The target is a regulatory LuxR family protein from Actinomycetes.

Target sequence: MTEREREVLSLIARGLSNKEICDHLHVGHGTVKTHIGHLLAKLHARDRAQLVIAAYESNLVQPRRRFGTLPAE

Starting nanobody, numbered sequentially along its chain: QVQLVESGGGLVQAGGSLRLSCTASGYTSSISVMAWYRQAPGKERELVAAILKGGRTIYADSVKGRFTISRDNTKNTVSLQMDSLKPEDTAVYYCNALLSDDDAYDDNNFWGQGTQVTVSS

All structures and binding effects here are model predictions, not experimental findings.

What does L52F + D102N do to the starting binder, our first reference, where Leu52 in CDR2 rests on target Ile53 and Asp102 in CDR3 has no steady partner? Predicted binding is essentially unchanged, so the reference stays. Phe52 reaches target Ala49 as well as Ile53, while Asn102 remains unengaged. There seems to be room for a ring at 52, but no evident reward.

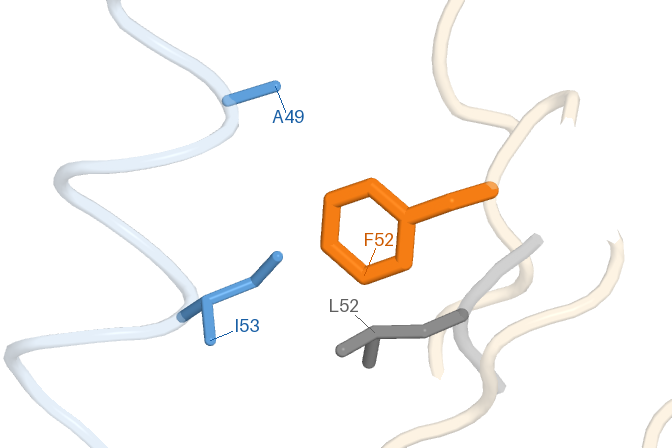
L52F beside target Ala49 and Ile53, with the old side chain gray, the new one orange and target residues blue. These views use one predicted model apiece and draw its polar contacts as dashes; only those that persist from model to model count as bonds in the text.

How does Y59K + L99F fare, given that Tyr59 in CDR2 only grazes target Gln62 and Leu99 in CDR3 only grazes target Ala49? It ranks about the same and is not kept. Neither new residue holds a steady contact, suggesting that both positions are peripheral.

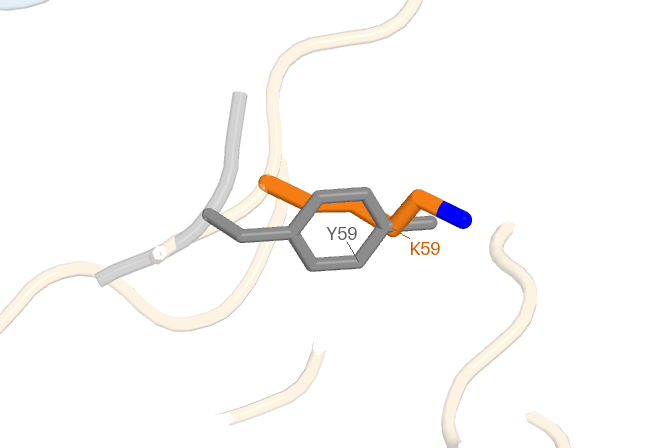
Y59K, with no target residue near enough to draw.

In CDR2, Arg56 forms a salt bridge with target Glu57, and Ile58 lies against target Tyr56. What follows from R56K + I58T? Predicted binding hardly moves, and the reference stands. Lys56 preserves the positive charge and the bridge, which may explain the tolerance, while the smaller, polar Thr58 merely brushes the target tyrosine.

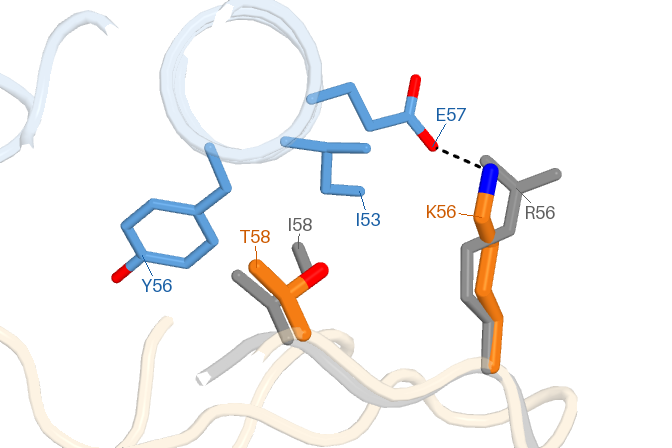
R56K and I58T with target Ile53, Tyr56 and Glu57.

What about V33L + N109Q, where Val33 in CDR1 contacts target Ile53 and Asn109 in CDR3 skims target Gly15 and Arg48? The pair is predicted to strengthen binding and becomes the reference. Leu33 settles against target Ala49, Gln109 hydrogen-bonds to the backbone of target Gly15, and binder Leu98 gains contact with target Arg48. Each swap adds one carbon, so extra reach at either site could be responsible.

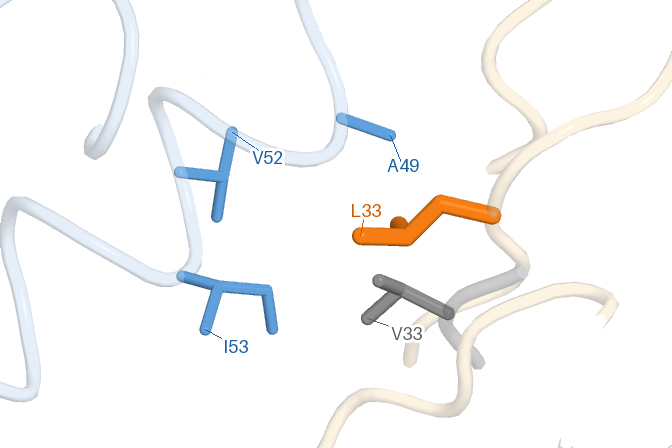
V33L with target Ala49, Val52 and Ile53.

Ser32 in CDR1 lightly touches target Asp47 and Ala49, Leu33 leans on that alanine, and Ser100 in CDR3 grazes the aspartate. Where does S32R + L33P + S100T rank? It ranks lower and is dropped. Arg32 finds no steady partner, while Pro33 and Thr100 keep their predecessors' contacts. These contacts explain little, though proline, which restricts the backbone and lacks an amide hydrogen, may disturb CDR1.

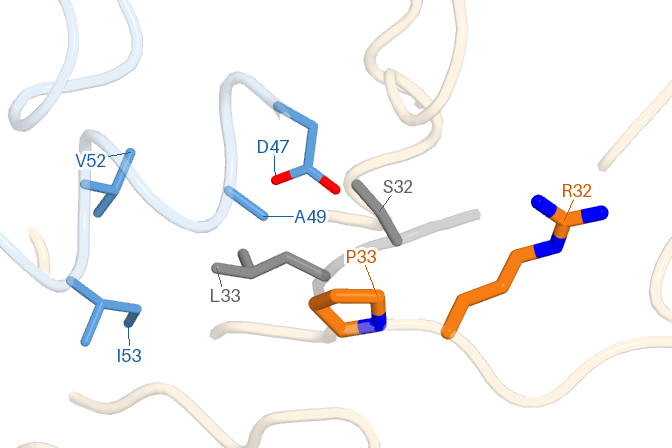
S32R and L33P with target Asp47, Ala49, Val52 and Ile53.

How does S32V + L98I + A104S compare, when Ser32 sits at the edge of target Asp47 and Ala49 and, in CDR3, Leu98 meets target Arg48 and Ala49 while Ala104 has no steady contact? Predicted binding is improved, and all three swaps carry forward. Val32 stays marginal, Ile98 holds target Ala49, and Ser104 hydrogen-bonds to the backbone of target Arg46. The new hydroxyl is a plausible contributor, but this step cannot separate the three.

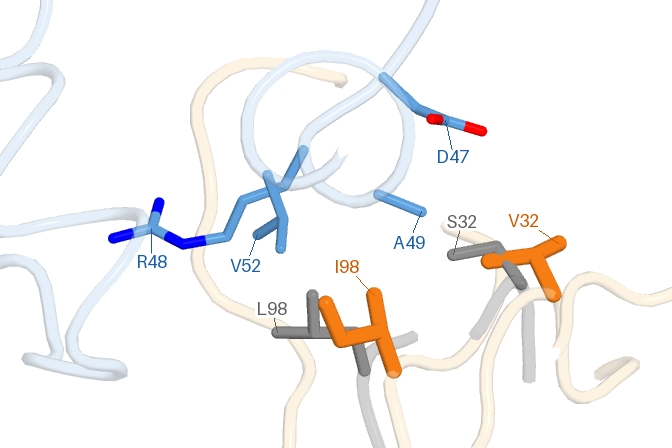
S32V and L98I with target Asp47, Arg48, Ala49 and Val52.

With Val32 just brushing target Asp47 and Ala49, and Leu52 on target Ile53, what comes of V32F + L52V? The variant is predicted to bind more weakly and is set aside. Phe32 covers target Ala49 and Gln50, and Val52 still meets target Ile53, but binder Asp107 loses target Arg48. The ring may shift the binder, or valine may fill its site less well.

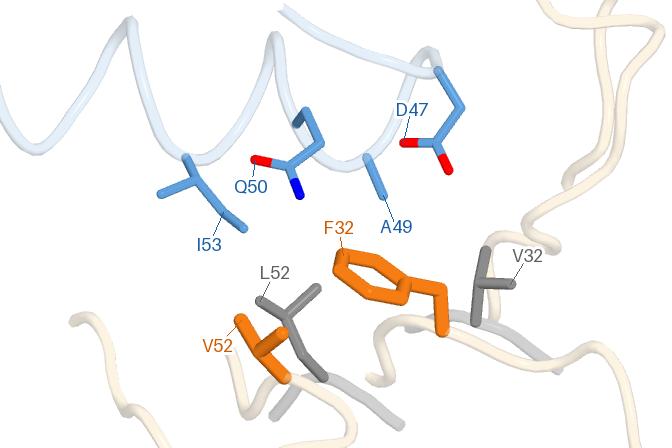
V32F and L52V with target Asp47, Ala49, Gln50 and Ile53.

Ile58 lies on target Ile53 and Tyr56, while Tyr105 in CDR3 contacts target Lys33, Ile36 and Gly37 and hydrogen-bonds through its backbone to target Asn18. What happens with I58V + Y105L? Predicted binding is stronger, making this the reference. Val58 adds target Glu57, Leu105 gives up only target Gly37, and binder Leu33 gains target Ile53. Trimming one or both side chains may let the surfaces fit more snugly.

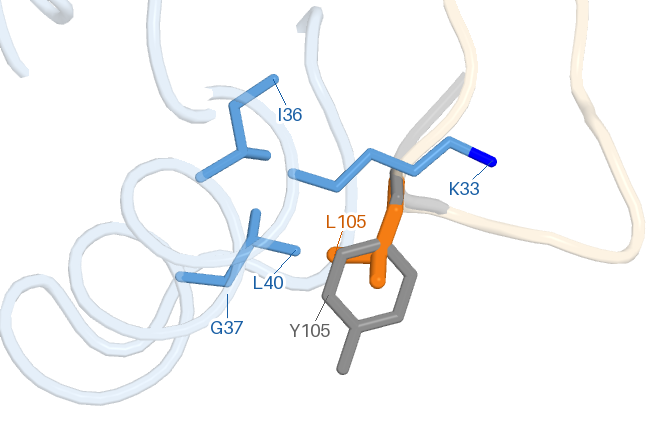
Y105L with target Lys33, Ile36, Gly37 and Leu40.

What is the effect of V32R + K53D, now that Val32 rests on target Ala49 and Lys53 in CDR2 has no steady partner? The design ranks higher and takes over as the reference. Arg32 forms a salt bridge with target Asp47, despite the like charge of target Arg46 nearby. Asp53 is unengaged, and binder Ile98 picks up target Arg48. The bridge may help, but Arg32 made none alongside Pro33, so its value probably depends on its surroundings.

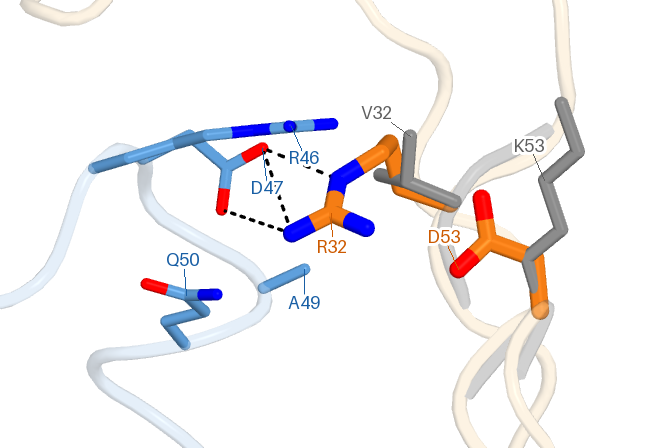
V32R and K53D with target Arg46, Asp47, Ala49 and Gln50.

Val58 meets target Ile53, Tyr56 and Glu57, and Gln109 bonds to the backbone of target Gly15. How does V58F + Q109H turn out? Predicted binding is much weaker, and both swaps are discarded. Phe58 keeps the same neighbors, while His109 touches the glycine without the hydrogen bond. Binder Asp107 gains a salt bridge with target Arg48, but binder Leu33, Leu52 and Arg56 lose target Val52, Ala49 and Ile53, respectively. Crowding by the phenyl ring or the missing bond could be the cause.

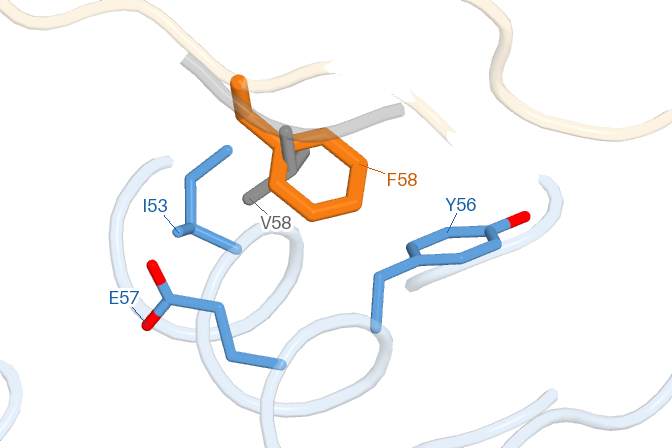
V58F with target Ile53, Tyr56 and Glu57.

What does L33D + L52F bring, when both leucines contact target Ala49 and Ile53, and Leu33 also reaches target Val52? It ranks far lower, and the reference is retained. The complex cannot be placed reliably, so no new contacts can be read. Since Phe52 was tolerated earlier, suspicion falls on Asp33, whose charge would face a nonpolar patch.

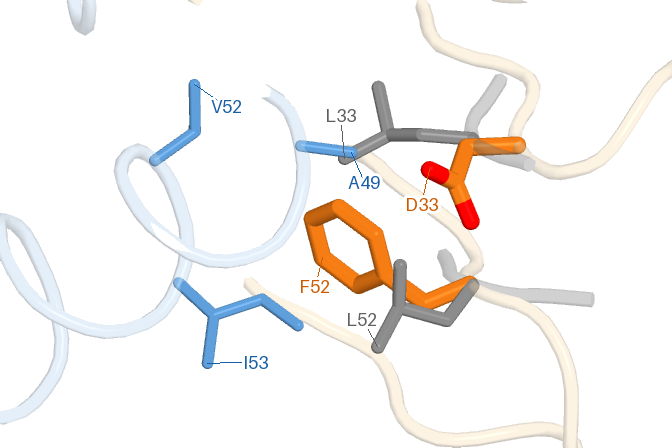
L33D and L52F with target Ala49, Val52 and Ile53.

Arg56 lies against target Ile53 and pairs with target Glu57, while Ile98 touches target Arg48 and Ala49. What should we expect of R56M + I98L? The pair is predicted to weaken binding and is not adopted. Met56 keeps the isoleucine contact but cannot form the salt bridge, and Leu98 has the same partners as before. Binder Arg32 gains target Ala49 as binder Leu33 loses target Ile53. Leaving the glutamate without its polar partner is a likely cost, though the changed branching at 98 may also matter.

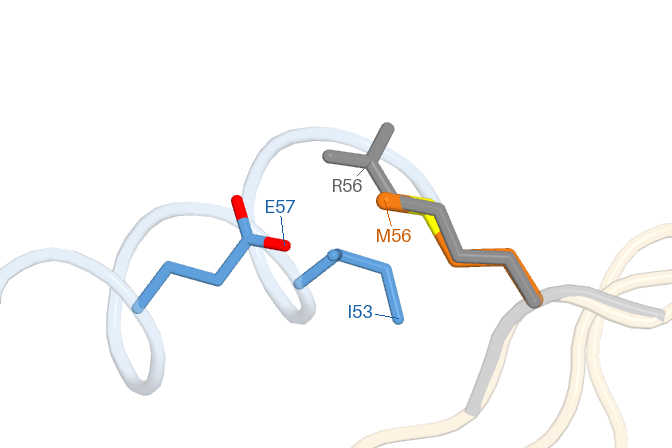
R56M with target Ile53 and Glu57.

How does Y59I + I98A + D106G compare, with Tyr59 grazing target Gln62, Ile98 on target Arg48 and Ala49, and Asp106 in CDR3 salt-bridged to target Lys33? Predicted binding is sharply reduced, so the reference holds. Ile59 and Ala98 have no steady contacts, and Gly106 only skims target Asn18. Because an earlier swap at 59 was tolerated, the lost packing at 98 and the lost charge pair at 106 are the likelier causes.

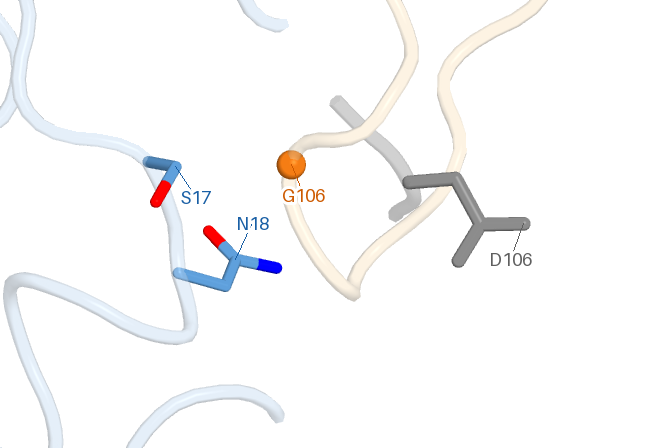
D106G with target Ser17 and Asn18, the old binder overlaid on the new pose.

Leu105 contacts target Lys33 and Ile36 and makes a backbone bond to target Asn18, while Gln109 bonds to target Gly15. What happens when L105Y + Q109N restores both starting residues? This version is predicted to bind much more weakly and is left behind. Tyr105 adds target Gly37 and Leu40, but Asn109 loses the hydrogen bond and only brushes target Gly15, Leu16 and Arg48. Binder Leu52 and Ile98 lose target Ala49 and Arg48, respectively. Asparagine may be too short, and tyrosine's broader footprint need not mean a better fit.

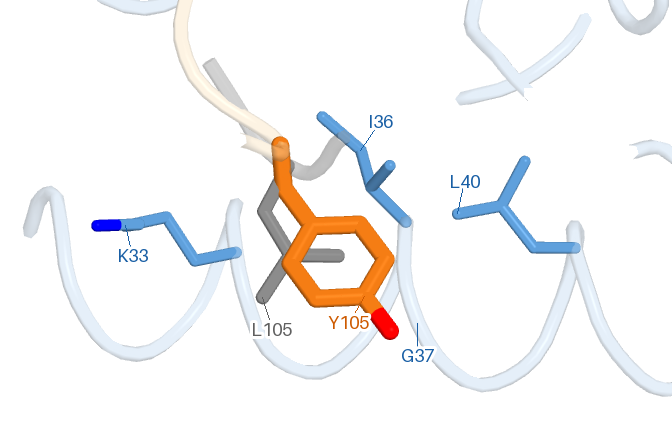
L105Y with target Lys33, Ile36, Gly37 and Leu40.

Where does R56Y + D101S land, given that Arg56 engages target Ile53 and Glu57 and Asp101 in CDR3 has no steady partner? It is predicted to bind more tightly and becomes the reference. Tyr56 lies against target Ile53, Glu57 and Pro71 and hydrogen-bonds to the glutamate. Ser101 stays free, while binder Arg32 gains a salt bridge with target Glu73. Tyrosine plausibly supplies both a broad surface and the polar group that methionine lacked, although removing the charge at 101 could contribute.

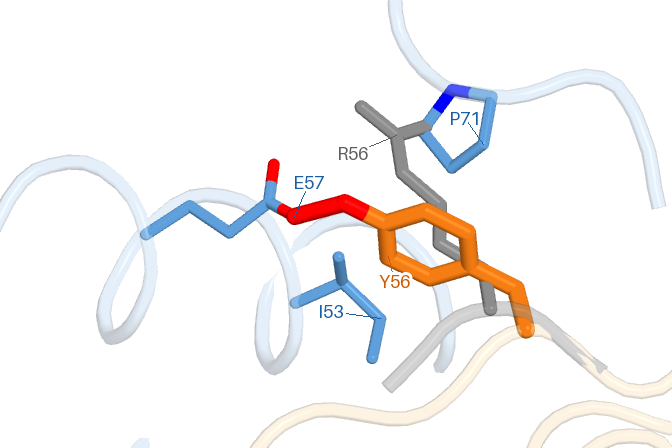
R56Y with target Ile53, Glu57 and Pro71.

Leu52 rests on target Ile53, and Leu105 meets target Asn18, Lys33 and Ile36. What results from L52F + L105A? Predicted binding is weaker, and neither swap is kept. Phe52 adds target Ala49, Ala105 retains the same partners, and binder Asp103 gains a salt bridge with target Lys33. Binder Arg32 and Val58 lose packing against target Glu73 and Glu57, respectively. With Phe52 tolerated in the first step, alanine may simply bury too little surface.

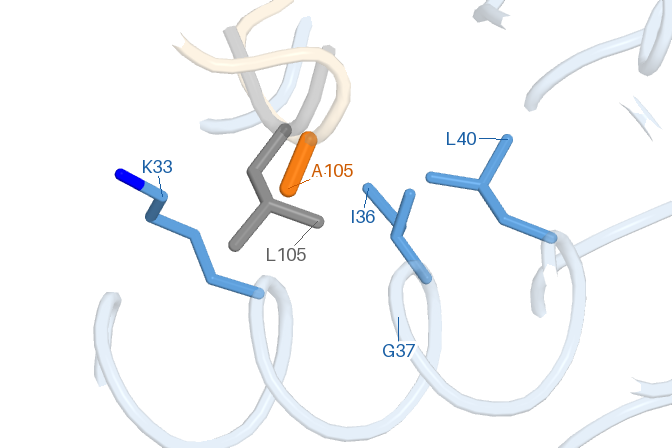
L105A with target Lys33, Ile36, Gly37 and Leu40.

What does G54Y + D107N do, when Gly54 in CDR2 grazes target Glu73, and Asp107 in CDR3 contacts target Ser17, Asn18 and Arg48, hydrogen-bonding to the backbone of Asn18? It ranks lower, leaving the reference in place. Tyr54 reaches target Pro71 and Glu73, while binder Arg32 loses its packing against that glutamate. Asn107 keeps target Ser17 and hydrogen-bonds to target Arg48, but lets go of target Asn18. The lost backbone bond, the lost charge near an arginine or the bulk at 54 could each play a part.

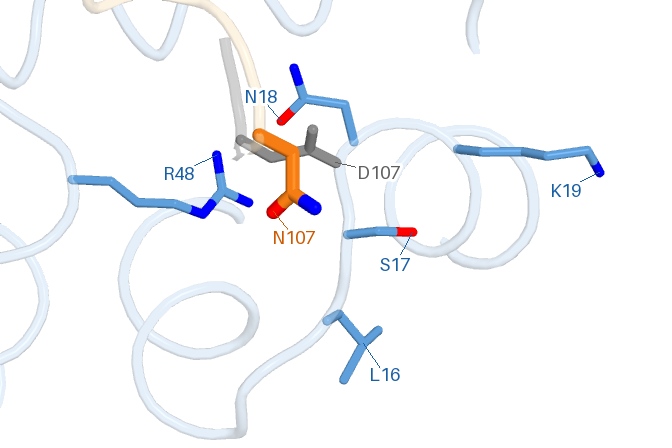
D107N with target Leu16, Ser17, Asn18, Lys19 and Arg48.

The best design overall is the reference set by R56Y + D101S. It carries S32R + L33's original swap V33L + K53D + R56Y + I58V + L98I + D101S + A104S + Y105L + N109Q, ranks far higher than the start and has a confidently predicted interface.

Final sequence: QVQLVESGGGLVQAGGSLRLSCTASGYTSSIRLMAWYRQAPGKERELVAAILDGGYTVYADSVKGRFTISRDNTKNTVSLQMDSLKPEDTAVYYCNAILSSDDSLDDNQFWGQGTQVTVSS

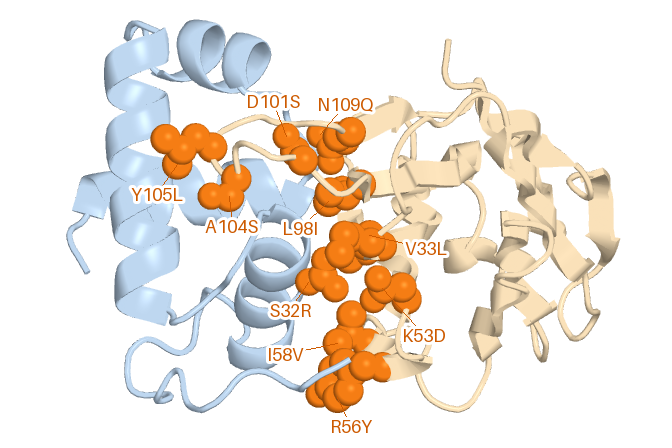
The final complex, with the target pale blue, the binder pale orange and side chains that differ from the start as orange spheres.

The predictions favor nonpolar cover for target Ala49, Val52 and Ile53, supplied by binder Leu33, Leu52, Val58 and Ile98. Around that patch, they favor binder Tyr56 for packing and hydrogen bonding at target Glu57, Arg32 between target Asp47 and Glu73, and a medium-sized Leu105 against target Lys33 and Ile36. Binder Asp106 pairs with that lysine, while Asp107 and Gln109 bond to the target backbone at Asn18 and Gly15. The binder's framework, never varied here, holds target Ala13 to Gly15 through Tyr37, Glu44, Arg45 and Trp111, and target Tyr56 through Leu47.

Since every step combines swaps, the cautions are inferences too. The predictions argue against aspartate or proline at binder position 33, a large ring at 58, alanine at 98 or 105, and giving up the polar bonds at 56, 106, 107 or 109. They favor a snug fit with well-placed polar partners over bulk that merely touches more of the target.